Substitutions in a minibinder against an Archangiaceae aromatic ring hydroxylase

An arginine on one of the target's strands stands out at this site, where it meets both an aspartate and the backbone near the end of the 67-residue binder. The target is an aromatic ring hydroxylase from Archangiaceae, possibly a single domain of it. Every structure and outcome here reflects how a prediction model sees the interface, and none comes from the lab.

Target sequence: MSVRESIADLVARYAWAYDTRDWDALIACFTPDASLTLRVTGGDLVGPFRGHAEIMRLMRDSAAAQDDRRRHVCTNLVVDLSGPGAATARSYLTLISVRDGRLDVLSTGTYTDEVVQAGESWRLRSRHIELDLPSDGRRPR

Starting binder: DDDDDDDAFSSFSDLEDMLRFFMFILLKMFPKNSPARREFRRRVEEALENGDDLADVIREVGDYLQF

That arginine is the target's R70. The binder's first helix lies along the target's L38 to A65 region, while its third helix and tail reach R70 and the neighboring strands. Each mutant is made from the baseline, the best design so far, and compared with it.

The first substitution is Q to F at position 66, in the tail, where glutamine rests on target L95 and L131 and hydrogen-bonds to S107. For this mutant, predicted binding is higher, and it becomes the baseline. The ring keeps those neighbors and adds target L106 and P134. This mostly nonpolar pocket probably suits it better than an amide, even though some binder backbone bonds to R70 disappear.

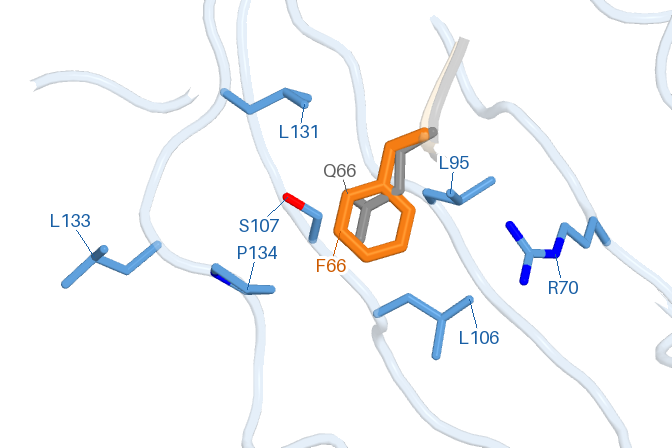
Q to F at position 66 near target L95, L106, S107 and L131, with the old side chain gray, the new one orange and target residues blue. Dashes in these pictures mark polar contacts in a single prediction; a bond that most other predictions lack is treated as absent in the text.

M to L at position 18 comes with I to V at position 58. The methionine, in the first helix, lies against target D61, and the isoleucine, in the third, grazes target A65. Introduced together, they are a neutral change for predicted binding, and the baseline stays. Both new residues keep the same partners, which suggests some tolerance among aliphatic side chains here.

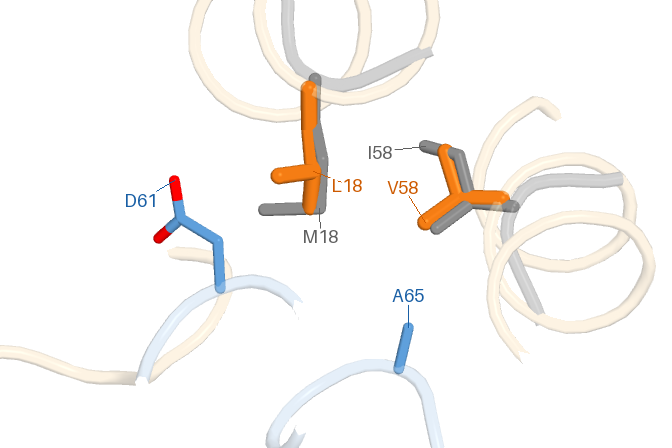
M to L at position 18 and I to V at position 58, with target D61 and A65.

F to H at position 22 replaces a first-helix ring that covers target D61, S62 and A65. According to the structural model, this decreases binding, and it is not kept. Histidine hydrogen-bonds to the D61 backbone but leaves S62 and A65. A polar ring may be costly to bury against this helix.

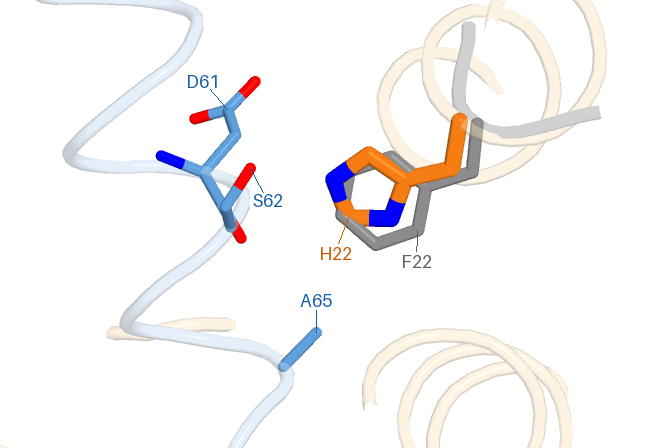
F to H at position 22, with target D61, S62 and A65.

E to Q at position 39 alters a second-helix residue with no lasting target contact. In its presence, modelled binding appears unaffected, so the baseline stands. Glutamine only brushes target P140 and R141, probably too lightly to matter.

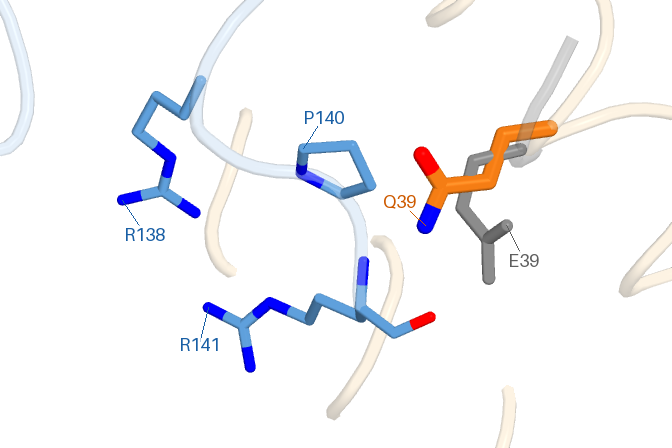
E to Q at position 39, with target R138, P140 and R141.

E to R at position 39 reverses the charge of the same unengaged glutamate. Following this substitution, the binder is predicted to bind about as strongly as before, and the baseline is unchanged. Arginine hydrogen-bonds to the backbone of target G137 but approaches the positive R138, and the effects may cancel.

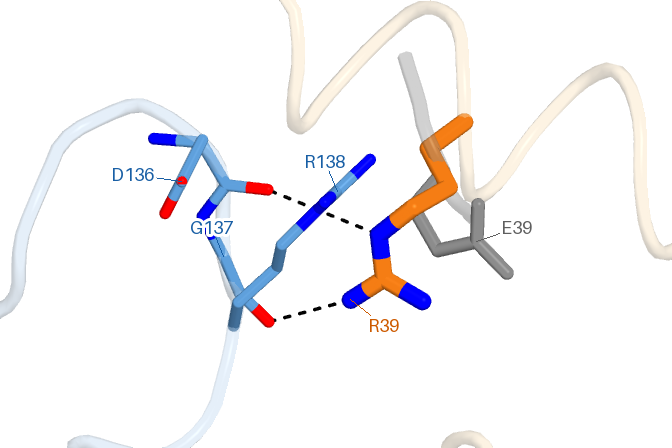
E to R at position 39, with target D136, G137 and R138.

I to V at position 25 shortens a first-helix side chain that sits on target V46 and F49. For this mutant, computed binding is steady, and the baseline remains. Valine loses F49 but holds V46, which may be enough.

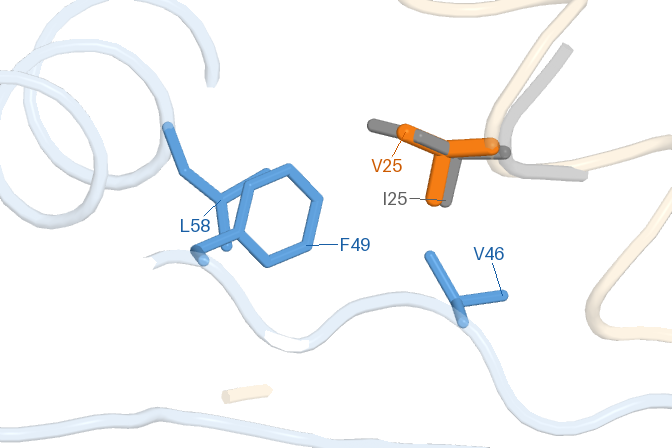
I to V at position 25, with target V46, F49 and L58.

M to H at position 18 is paired with F to H at position 22, replacing residues that both touch target D61, with the phenylalanine also on S62 and A65. Introduced into this binder, the pair is a large setback for predicted binding and is dropped. The model cannot place the binder reliably, so the new contacts are unknown. The loss exceeds that from H22 alone, hinting that polarity at position 18 adds to the cost.

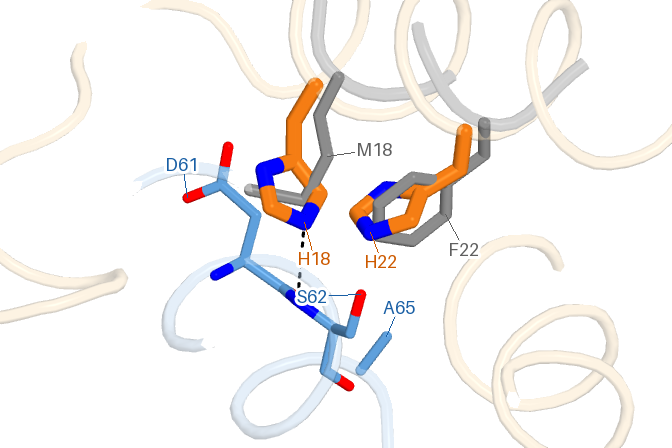
M to H at position 18 and F to H at position 22, with target D61, S62 and A65.

F to L at position 22 accompanies A to Q at position 36. The phenylalanine spans target D61, S62 and A65, while the second-helix alanine has no regular partner. According to the model, the pair increases binding, and this mutant is the new baseline. Leucine touches only D61, glutamine reaches target G137, and binder D17 gains a salt bridge with target R57. Neither substitution can be credited alone, but position 22 apparently needs no ring.

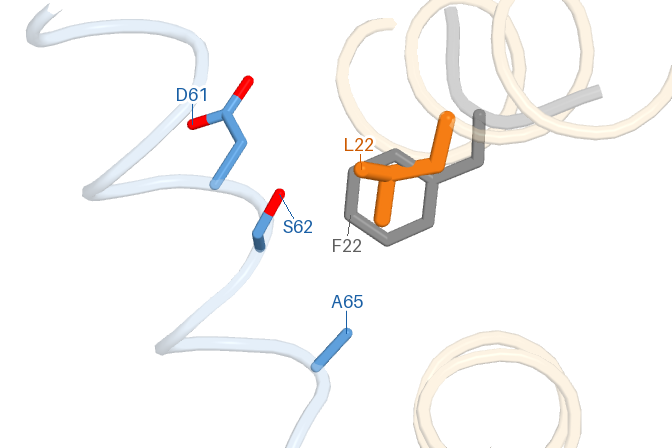
F to L at position 22, with target D61, S62 and A65.

F to E at position 21 replaces a first-helix ring nestled among target F49, R57, L58 and D61. With this substitution, predicted binding appears diminished, and it is set aside. Glutamate finds no stable partner, and binder D17 loses its salt bridge. A carboxylate is probably a poor cover for F49 and L58, especially beside the acidic D61.

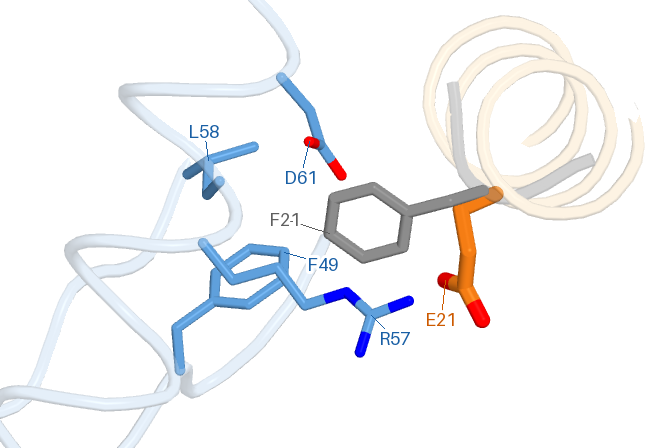
F to E at position 21, with target F49, R57, L58 and D61.

I to L at position 58 joins Y to Q at position 64, both in the third helix. The isoleucine meets target A65, and the tyrosine skims target G137 to R139. Following these substitutions, the binder is expected to bind more weakly, so neither is kept. Leucine retains A65, but glutamine leaves the target loop and binder F66 loses target L106. Removing the ring may matter, though the two effects cannot be separated.

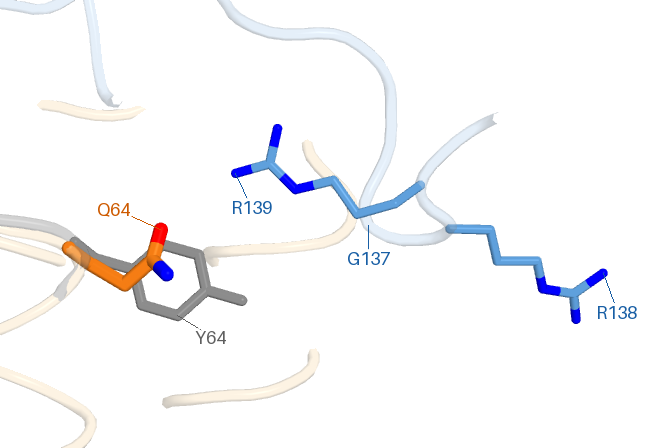
Y to Q at position 64, with target G137, R138 and R139.

K to E at position 28 comes with G to N at position 62. The first-helix lysine pairs backbones with target D44 and leans on D44 and V46, while the third-helix glycine's backbone bonds to R70. For this mutant, predicted binding is much lower, and the baseline holds. Glutamate keeps the backbone pairing but puts negative charge beside D44. Asparagine presses on target A65 and Q66 and loses the R70 bond. Repulsion, crowding or both could be responsible.

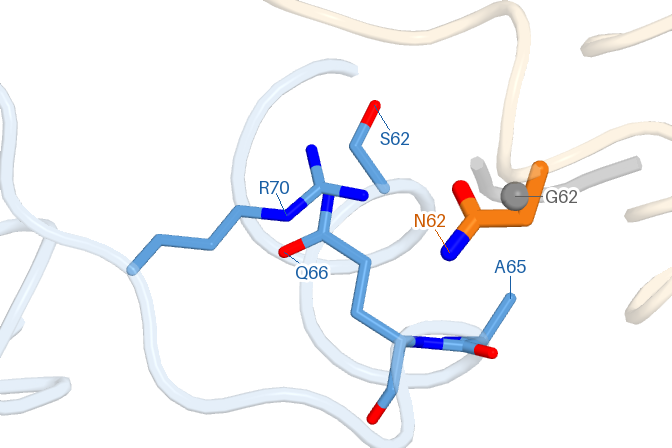
G to N at position 62, with target S62, A65, Q66 and R70.

F to Y at position 66 adds a hydroxyl to the ring lying against target L106, S107, L131 and P134. In this binder it is a neutral change for modelled binding, and phenylalanine stays. Tyrosine gives up L106 and L131 but hydrogen-bonds to the backbone of target R138, plausibly an even trade.

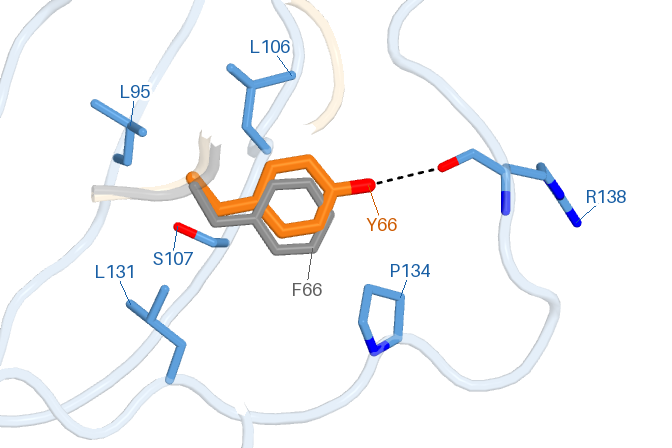
F to Y at position 66, with target L106, S107, L131, P134 and R138.

P to D at position 35 is combined with R to F at position 59. The second-helix proline rests on target G137, and the third-helix arginine lightly touches target A65 and D67. According to the model, the pair sharply decreases binding, and it is discarded. Aspartate loses contact, phenylalanine lies on target A65 to D67, and binder M29 loses its backbone bond to target V40. Losing a rigid proline or a positive charge near D67 might shift the binder.

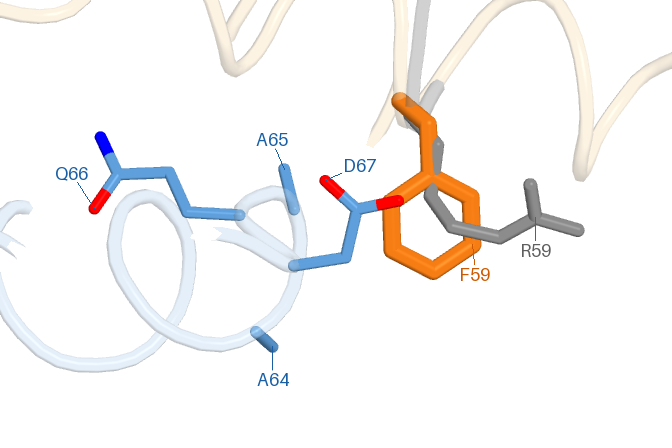
R to F at position 59, with target A65, Q66 and D67.

M to F at position 29 changes a residue at the end of the first helix that sits on target L38 and V40 and pairs backbones with V40. In its presence, predicted binding appears greatly diminished, and methionine stays. The ring touches V40 and V46 but loses L38 and the backbone bond, and binder F30 and P31 leave V40. Methionine's slender, flexible chain probably fits where a bulkier shape cannot.

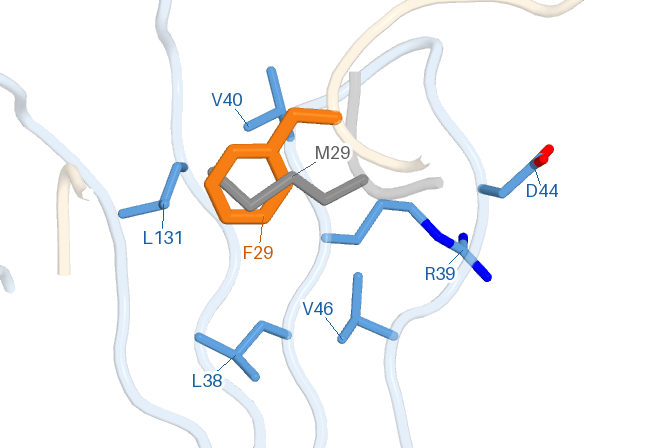
M to F at position 29, with target L38, V40 and V46.

Y to F at position 64 accompanies F to V at position 67. The tyrosine skims target G137 to R139, and the terminal phenylalanine contacts target L38, L58, S62, I129 and L131. Following these substitutions, the binder is predicted to bind more strongly, and the mutant becomes the baseline. F64 settles on target R138, while V67 meets target Y18, L58 and M59 and bonds through its backbone to Y14. A smaller terminal residue may seat the tail better, but neither substitution is tested alone.

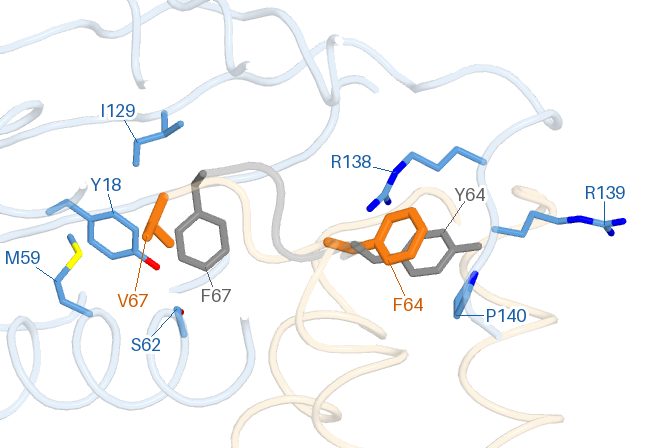
Y to F at position 64 and F to V at position 67, with target Y18, M59, I129 and R138.

M to L at position 29 comes with L to I at position 65. The methionine lies along target L38 to V40, pairing backbones with V40, and the tail leucine touches target S62 and bonds through its backbone to target Q66. For this mutant, computed binding is far lower, and it is not adopted. L29 keeps its neighbors and adds V46 but loses the backbone bond, while I65 leaves S62. Altered branching at either position could disturb the fit.

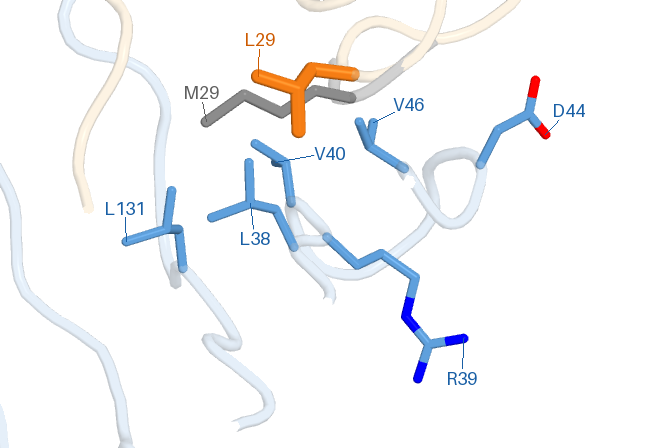
M to L at position 29, with target L38, R39, V40 and V46.

M to T at position 18 is paired with M to L at position 29, replacing methionines on target D61 and on L38 to V40, respectively. Together they are a major setback for predicted binding, and the baseline stays. Threonine still touches D61, but L29 again lacks the backbone bond to V40. That recurring loss points toward position 29, without clearing threonine.

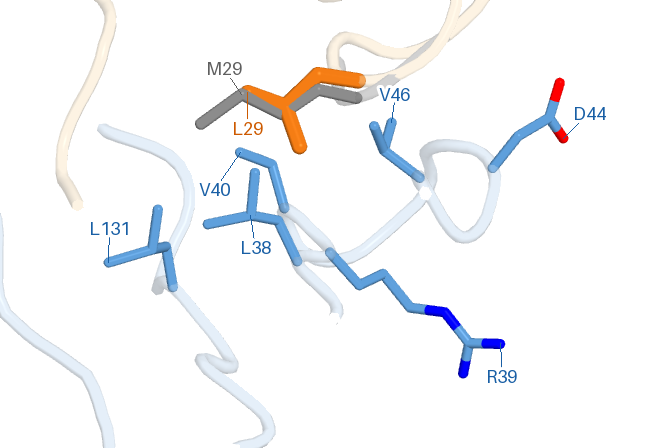
M to L at position 29, with target L38, V40, D44 and V46.

I to L at position 25 joins E to R at position 39. The isoleucine contacts target V46 and F49, and the glutamate has no steady partner. According to the model, the pair decreases binding, and it is not kept. Leucine holds F49 but loses V46, and arginine makes no lasting contact. Since R39 and V25 were each neutral on an earlier baseline, losing V46 is the likelier cause.

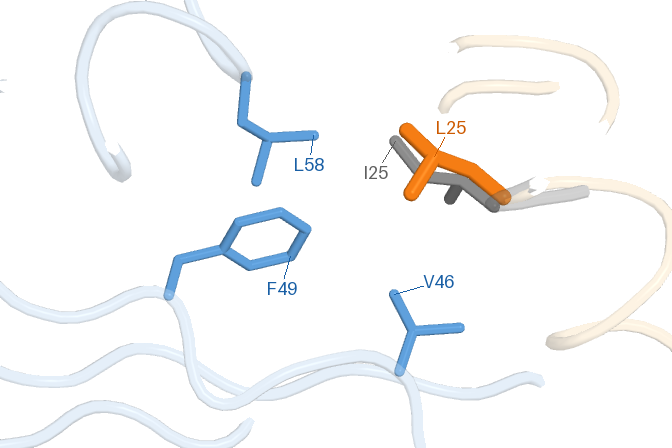
I to L at position 25, with target V46, F49 and L58.

The best design carries F to L at position 22, A to Q at position 36, Y to F at position 64, Q to F at position 66 and F to V at position 67. It is predicted to bind far better than the start, with a confidently modelled interface.

Final binder: DDDDDDDAFSSFSDLEDMLRFLMFILLKMFPKNSPQRREFRRRVEEALENGDDLADVIREVGDFLFV

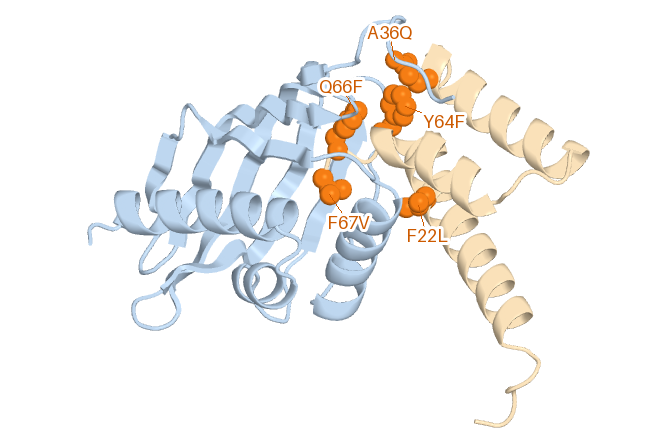
The final complex, with the target pale blue, the binder pale orange and the side chains that differ from the start as orange spheres.

The predictions favor a nonpolar first-helix face: an aliphatic residue at binder position 18, phenylalanine at 21 against target F49 and L58, a nonpolar residue at 22, isoleucine or valine at 25 on target V46, and methionine at 29 with its backbone bond to target V40. In the tail they favor an aromatic ring at 66, by target S107 and L131. Phenylalanine at 64 with valine at 67 is supported only as a pair, as is leucine at 22 with glutamine at 36. Binder D63, which is never varied, keeps its salt bridges to target R70 and R99, and position 39 appears permissive. The predictions disfavor glutamate at 21, histidine at 22 and replacing M29. On evidence from paired substitutions only, they also favor keeping binder K28, P35, R59 and G62.